The starting design was a 91-residue minibinder that laid two long helices against its target, a STAS/SEC14 domain-containing protein from Flammeovirga. All structures and outcomes here were determined computationally, not measured by experiment.

Target sequence: MNKIYTCNAAVIDVTDFPIVTMTCLSENPTHQDIIEFKALKEKVFDKFDTPFVVIDDSSNIKWISSSARAEYGRLLNEHDKRYQNLLRAYFIVAPNKLMKVILNTMNKIFKREIRQYVYDDIDMARSFAELDSEVIKSISNVS

Starting binder sequence: NLEELIKEQDQIFKDFEDFMEEEMKAFDKIEERYERDDDDEDKEKEFEKAVDKLGKKFEDNAEKFEKKFKKQVAKLLKKLKKYNKRSEEDN

Co-folded model of the target and the binder:
Amino acid sequence: MNKIYTCNAAVIDVTDFPIVTMTCLSENPTHQDIIEFKALKEKVFDKFDTPFVVIDDSSNIKWISSSARAEYGRLLNEHDKRYQNLLRAYFIVAPNKLMKVILNTMNKIFKREIRQYVYDDIDMARSFAELDSEVIKSISNVS
Amino acid sequence: NLEELIKEQDQIFKDFEDFMEEEMKAFDKIEERYERDDDDEDKEKEFEKAVDKLGKKFEDNAEKFEKKFKKQVAKLLKKLKKYNKRSEEDN
């Protein structure tokens, strides 16, 4: 099974499943970049059949246009519904305060069905993701 | 015992959510400027400065909470790993 998936502006790495890492490679992802990312994410995530968590590393992003933000919001709303049975949480890296505000605004527009936590650095996000991945393991052992 | 560990995780995540929410409330009053037209560079720069200034106001508090959460998560992670190791070894 392939462990690393790439499109123009993003990488999805499943090497450490049930921790899945998504990394944005662009400082200014375009509307088209979001469309391509959506397709890649669905290709990868639709194959999962056990609980998992996502580290969403947006630390490279400096700005997102209004149209790209709108498309990303539609993506998140759709994917919350699509993956809520298995995707336990997003652990989002956003050291840029602007990105935190963007995420806060999007959370006011629609109800998020999947929990999200926002961190200044990847070490914090990874620590929380590792904690929850051990919980996933614990739950699996009980059944 | 697993139930207790999950309750500890829930509390840590709840405390972190409360911390995030407090920071975001401080940004709410400048959020209207963020919804302005992308073509207005002066307003975008003004917005970025306002966000940055407010963020610096919370830097010391954020650092304190970060150290607290790192310690709590590390401690609980060790407990969960021990629990899972024993479950793998039982019988």

The binder's first helix set Phe13, Phe16 and Met20 against the target's strands around Tyr117, then continued along the target helix bearing Lys100, Val101 and Asn104. Its second helix ran from target Trp63 to the helical face stretching from Met124 to Asn141. Each step made two swaps in the binder and was compared with the baseline, the best design up to that point.

## Step 1: Positions 48 and 66

Two swaps on the second helix took glutamate 48 to glutamine and glutamate 66 to asparagine. Glu48 had grazed target Trp63, while Glu66 had rested on target Met124, near the similarly charged Asp121.

The calculation favored the pair, which became the baseline. Asn66 still met Met124, and Gln48 lightly touched target Lys62, Asn96 and Leu98. Relief of repulsion from Asp121 was a plausible cause, though neither swap was tested alone.

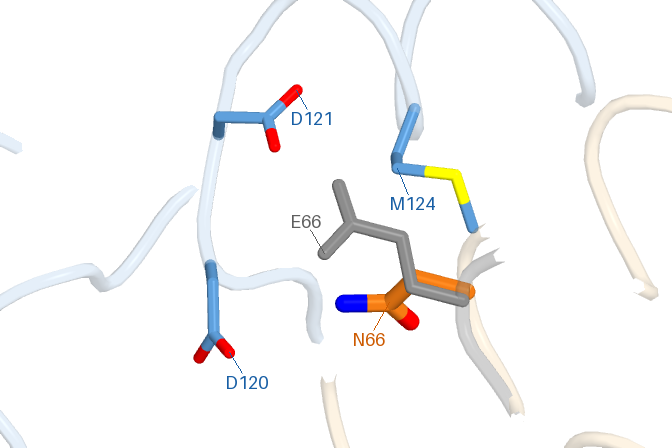
Glutamate 66 to asparagine, with the old side chain in gray, the new one in orange, and target Asp120, Asp121 and Met124 in blue. In every panel, a dashed line is a polar contact in that particular model; the text goes by what most predictions agree on, which may be fewer bonds.

## Step 2: Positions 27 and 70

This step changed phenylalanine 27 to alanine and lysine 70 to histidine. The ring had lain against target Lys97 and Val101, and the lysine against Met124.

Predicted affinity decreased sharply, and both swaps were dropped. His70 kept the Met124 contact, but Ala27 scarcely reached the target. Losing the ring's cover over Val101 seemed the likelier cost.

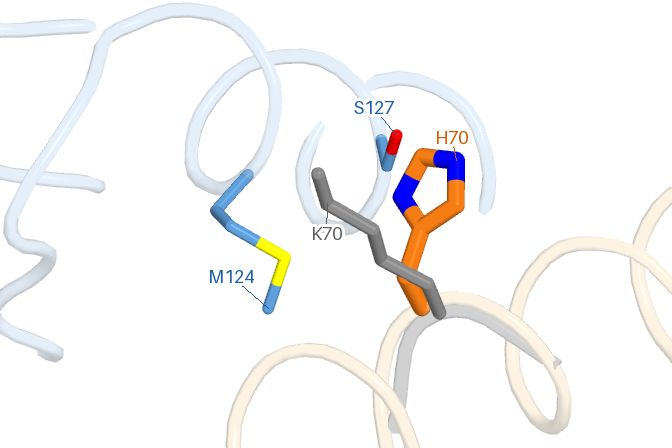
Lysine 70 to histidine, with target Met124 and Ser127.

## Step 3: Positions 23 and 28

On the first helix, the swaps were glutamate 23 to threonine and aspartate 28 to proline. Glu23 had formed salt bridges with target Lys97 and Lys100. Asp28 had paired with target Lys108 and hydrogen-bonded to Asn104.

The design ranked far worse and was set aside. Thr23 only brushed Lys100, and Pro28 had no stable partner. Lost charge pairing probably mattered, and proline, which lacks a backbone NH, may also have strained the helix.

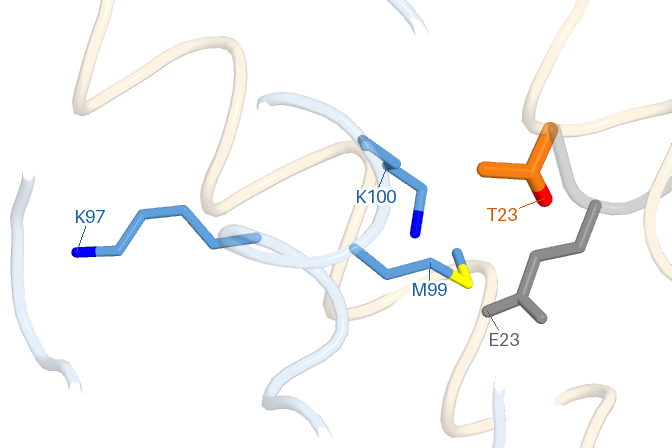
Glutamate 23 to threonine, with target Lys97, Met99 and Lys100.

## Step 4: Positions 13 and 23

Next came phenylalanine 13 to tyrosine and glutamate 23 to leucine. Phe13 had nestled among target Phe91, Tyr117 and Phe128, and Glu23 had bridged Lys97 and Lys100.

The combination was strongly disfavored by the calculation, so the baseline stood. Tyr13 gained a hydrogen bond to target Asp132, but Leu23 made no salt bridges, and binder Phe16 and Met20 lost touch with target Val118. The added hydroxyl may have shifted the helix, or the missing charge may have been responsible.

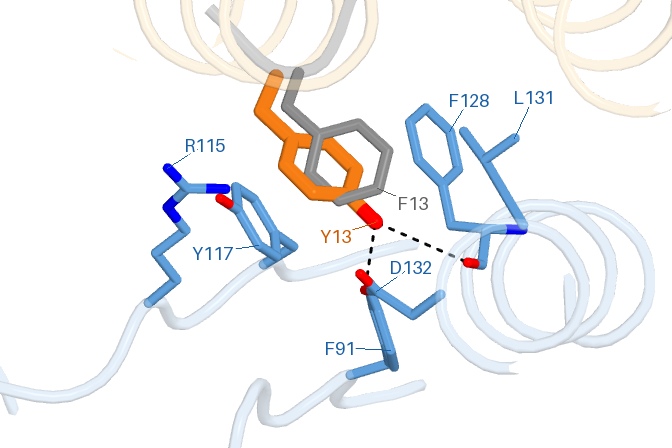
Phenylalanine 13 to tyrosine, with target Phe91, Arg115, Tyr117, Phe128, Leu131 and Asp132.

## Step 5: Positions 16 and 66

The swaps were phenylalanine 16 to glutamine and asparagine 66 to histidine. Phe16 had spanned target Tyr117, Val118, Tyr119 and Phe128, while Asn66 had touched Met124.

Together they were expected to hurt binding and were not kept. His66 stayed on Met124. Gln16 hydrogen-bonded to Tyr119 but let go of Tyr117 and Val118, suggesting that a polar contact could not replace a broad ring on this aromatic surface.

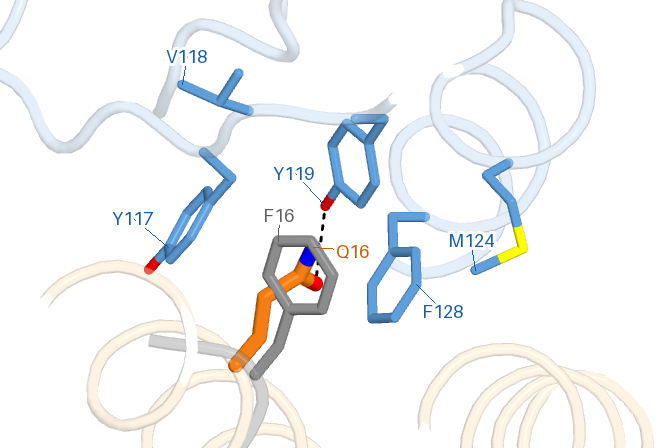
Phenylalanine 16 to glutamine, with target Tyr117, Val118, Tyr119, Met124 and Phe128.

## Step 6: Positions 44 and 73

This step paired glutamate 44 to leucine with valine 73 to isoleucine. Glu44 had leaned on target Trp63, and Val73 on Ser127, Phe128 and Leu131.

The changes were predicted to be harmless but brought no gain, leaving the baseline in place. Leu44 added target Leu98, and Ile73 kept the valine's partners. That site apparently had room for one more carbon.

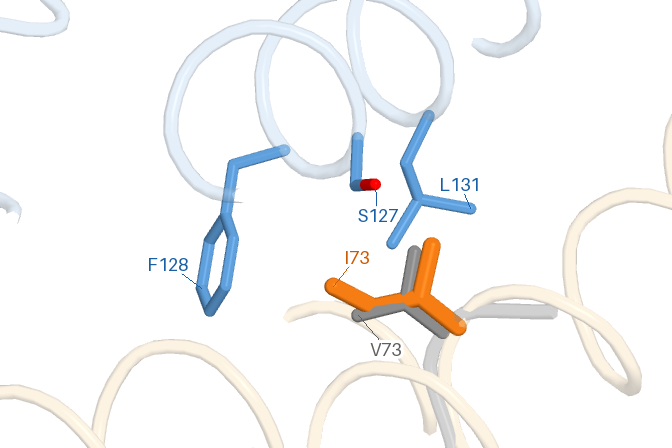
Valine 73 to isoleucine, with target Ser127, Phe128 and Leu131.

## Step 7: Positions 20 and 62

Here the swaps were methionine 20 to aspartate and alanine 62 to isoleucine. Met20 had rested on target Tyr117 and Val118, whereas Ala62 had hardly reached Asp120.

Predicted affinity stayed about level, and neither was adopted. Asp20 formed a salt bridge with target Lys100, perhaps offsetting the lost packing. Ile62 remained at the fringe.

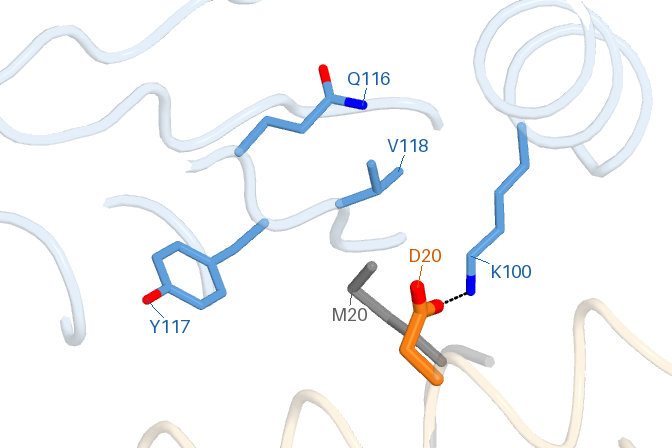
Methionine 20 to aspartate, with target Lys100, Gln116, Tyr117 and Val118.

## Step 8: Positions 73 and 80

The second helix received valine 73 to alanine and leucine 80 to phenylalanine. Both old residues had touched target Leu131, with Val73 also meeting Ser127 and Phe128, and Leu80 meeting Glu134 and Val135.

This version ranked worse and was discarded. Ala73 retained only Phe128, and Phe80 only Glu134 and Val135. Uncovering the hydrophobic Leu131 at both positions may have caused the decline.

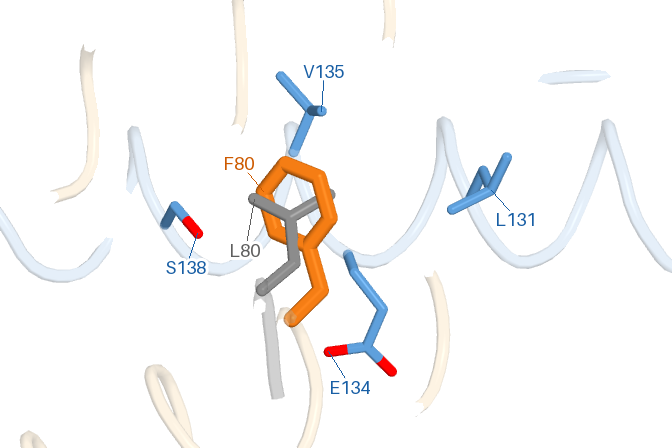
Leucine 80 to phenylalanine, with target Leu131, Glu134, Val135 and Ser138.

## Step 9: Positions 16 and 77

The next swaps were phenylalanine 16 to tyrosine and leucine 77 to isoleucine. Phe16 had covered target Tyr117 through Tyr119 and Phe128. Leu77 had lain on target Glu130, Leu131 and Glu134.

Predicted affinity increased, and both entered the baseline. Tyr16 kept its aromatic neighbors and hydrogen-bonded to the backbone of target Val118. Ile77 released Glu134, while binder Lys81 gained a salt bridge to Glu130. Adding a backbone bond without giving up the ring probably helped, though Ile77 may have contributed.

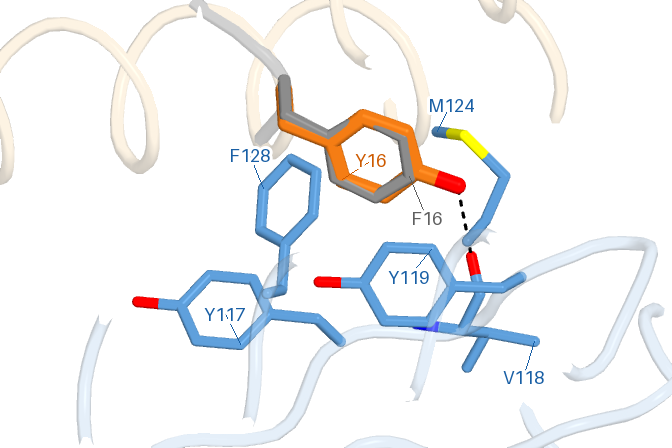
Phenylalanine 16 to tyrosine, with target Tyr117, Val118, Tyr119, Met124 and Phe128.

## Step 10: Positions 69 and 80

This step tried phenylalanine 69 to tyrosine and leucine 80 to tryptophan. Phe69 had touched target Phe128, and Leu80 had sat on Glu134 and Val135.

The calculation heavily disfavored the result, which was dropped. Tyr69 made no lasting target contact. Trp80 reached target Ser138, but binder Leu2 lost that residue and binder Tyr16 lost Tyr117. The extra bulk may have disturbed how the helices were seated.

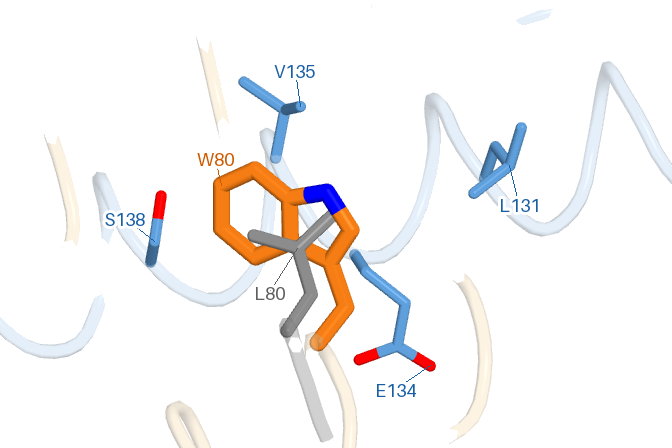
Leucine 80 to tryptophan, with target Leu131, Glu134, Val135 and Ser138.

## Step 11: Positions 20 and 23

The swaps were methionine 20 to leucine and glutamate 23 to arginine. Met20 had contacted target Tyr117 and Val118, and Glu23 had paired with Lys100.

The ranking hardly moved, so the baseline remained. Leu20 only skimmed the strand, while Arg23 found target Asp120 for a salt bridge, Asn96 for a hydrogen bond and Met99 for packing. These new partners may explain why a charge reversal was tolerated where the designs with threonine or leucine at 23 had fared badly.

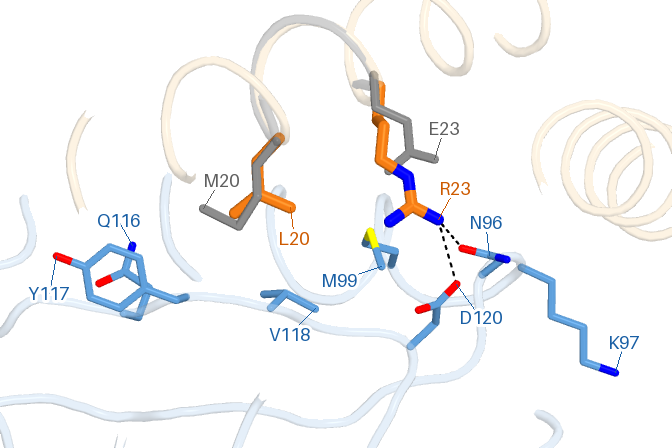
Glutamate 23 to arginine and methionine 20 to leucine, with target Asn96, Lys97, Met99, Gln116, Tyr117, Val118 and Asp120.

## Step 12: Positions 24 and 83

This step changed methionine 24 to serine and tyrosine 83 to arginine. Met24 had lain across target Lys100 and Asn104, and Tyr83 against Ser138.

The pair was expected neither to help nor to hurt, and was not retained. Ser24 hydrogen-bonded to Asn104, and Arg83 grazed target Ser138 and Val142. These polar surroundings seemed not to require the original hydrophobic bulk.

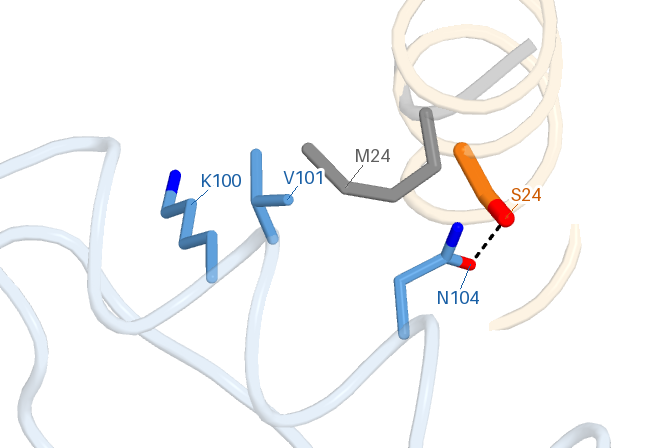
Methionine 24 to serine, with target Lys100, Val101 and Asn104.

## Step 13: Positions 13 and 28

The first helix took phenylalanine 13 to leucine and aspartate 28 to tyrosine. Phe13 had met target Phe91, Tyr117, Phe128 and Leu131, and Asp28 had paired with Lys108.

Predicted affinity was essentially unchanged, as was the baseline. Leu13 held Tyr117 and Phe128, and Tyr28 lay against target Asn104 and Lys108. Leucine may have filled enough of the pocket, or the new ring may have compensated.

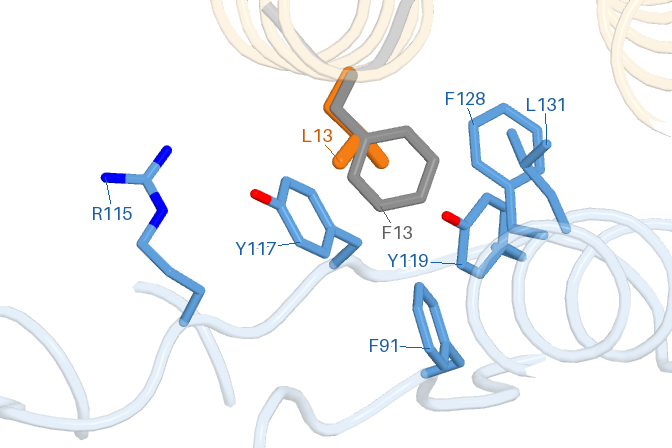
Phenylalanine 13 to leucine, with target Phe91, Arg115, Tyr117, Tyr119, Phe128 and Leu131.

## Step 14: Positions 37 and 48

The swaps were aspartate 37 to leucine and glutamine 48 to arginine. Asp37, in the connecting loop, had no regular target partner, and Gln48 had just brushed target Leu98.

The design ranked about the same and was not taken forward. Both new side chains reached target Trp63, and Arg48 also settled on Leu98. The contacts did not explain why this added packing brought no gain.

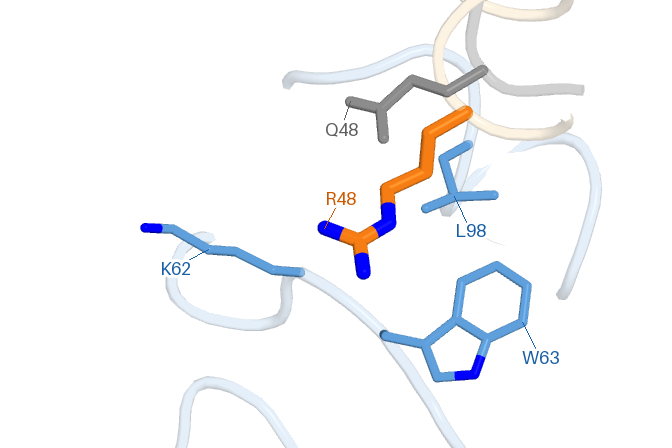
Glutamine 48 to arginine, with target Lys62, Trp63 and Leu98.

## Step 15: Positions 16 and 66

This step combined tyrosine 16 to arginine with asparagine 66 to leucine. Tyr16 had touched target Tyr117, Tyr119 and Phe128 while bonding to the Val118 backbone. Asn66 had rested on target Met124.

The swaps were predicted to be harmful and were left behind. Arg16 preserved the backbone bond but lost Tyr117, binder Met20 slipped off the strand, and Leu66 scarcely met Met124. As with glutamine at 16, the hydrogen bond seemed insufficient without the ring.

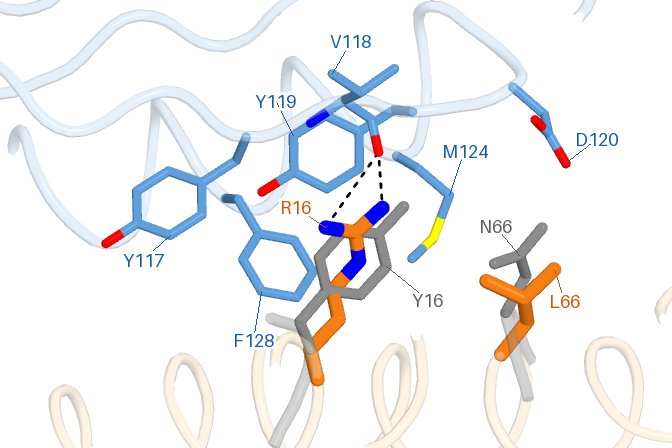
Tyrosine 16 to arginine and asparagine 66 to leucine, with target Tyr117, Val118, Tyr119, Asp120, Met124 and Phe128.

## Step 16: Positions 13 and 73

The swaps were phenylalanine 13 to valine and valine 73 to alanine. Both old residues had touched target Phe128 and Leu131. Phe13 had also reached Phe91 and Tyr117, and Val73 had reached Ser127.

Predicted affinity decreased, and the baseline held. Val13 kept only Tyr117, Ala73 made glancing contacts, and binder Tyr16 lost target Phe128. The smaller side chains probably left the patch around Phe128 underfilled.

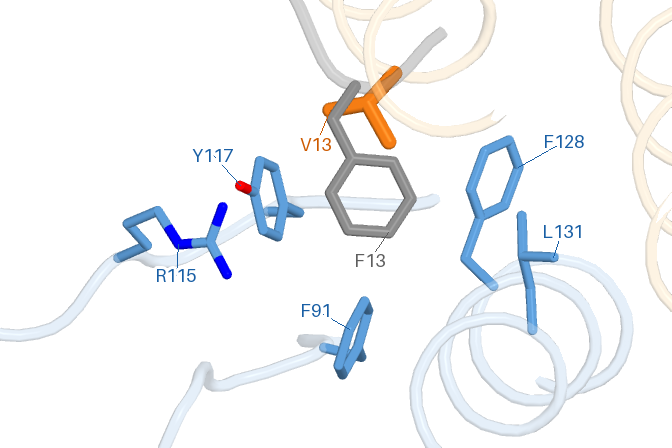
Phenylalanine 13 to valine, with target Phe91, Arg115, Tyr117, Phe128 and Leu131.

## Step 17: Positions 27 and 44

This step changed phenylalanine 27 to tyrosine and glutamate 44 to glutamine. Phe27 had lain on target Lys97 and Val101, while Glu44 now only grazed Trp63.

The design ranked better and became the baseline. Tyr27 stayed on Val101 and traded Lys97 for Lys100, and Gln44 settled against Trp63. Binder Met24 and Glu31 also gained hydrogen bonds to target Asn104. A closer fit along that helix may have been responsible, but the credit could not be divided between the swaps.

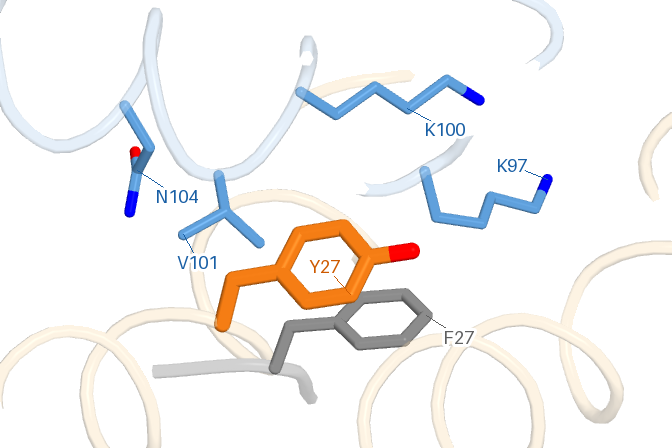
Phenylalanine 27 to tyrosine, with target Lys97, Lys100, Val101 and Asn104.

## The final design and the target's preferences

The best design overall came from step 17 and carried Tyr16, Tyr27, Gln44, Gln48, Asn66 and Ile77. It ranked far better than the start, with a confidently predicted interface.

Final binder sequence: NLEELIKEQDQIFKDYEDFMEEEMKAYDKIEERYERDDDDEDKQKEFQKAVDKLGKKFEDNAEKFNKKFKKQVAKLIKKLKKYNKRSEEDN

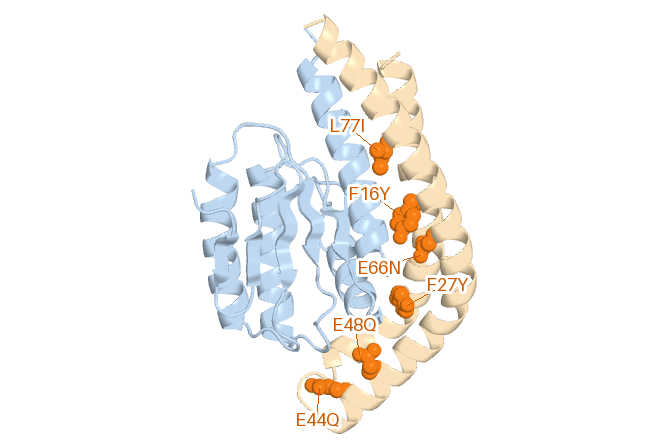
The whole final complex, with the target in pale blue, the binder in pale orange, and side chains that differ from the start as orange spheres.

Because swaps always came in pairs, preferences at single positions remained inferences. The predictions favored a well-filled hydrophobic patch around target Tyr117, Phe128 and Leu131. That meant phenylalanine or leucine at binder position 13, valine or isoleucine at 73, phenylalanine at 69, and a ring at 16, preferably a tyrosine reaching the Val118 backbone.

Elsewhere, they favored an aromatic residue at binder position 27 over target Val101, a charged residue with a salt-bridge partner at 23, leucine at 80, and a small neutral amide at 66 near target Asp121. Binder positions 20, 24, 37, 44, 48, 62 and 83 appeared more forgiving. Binder Tyr34, against target Trp63 and Arg69, and Asn84, bonded to target Glu134 and Ser138, supported the two ends of the final interface but were never varied.

The predictions argued against alanine at binder positions 27 or 73, valine at 13, ringless side chains at 16, threonine or leucine at 23, and proline at 28. Extra bulk was also disfavored in the designs with tyrosine at 13 or 69 and with phenylalanine or tryptophan at 80.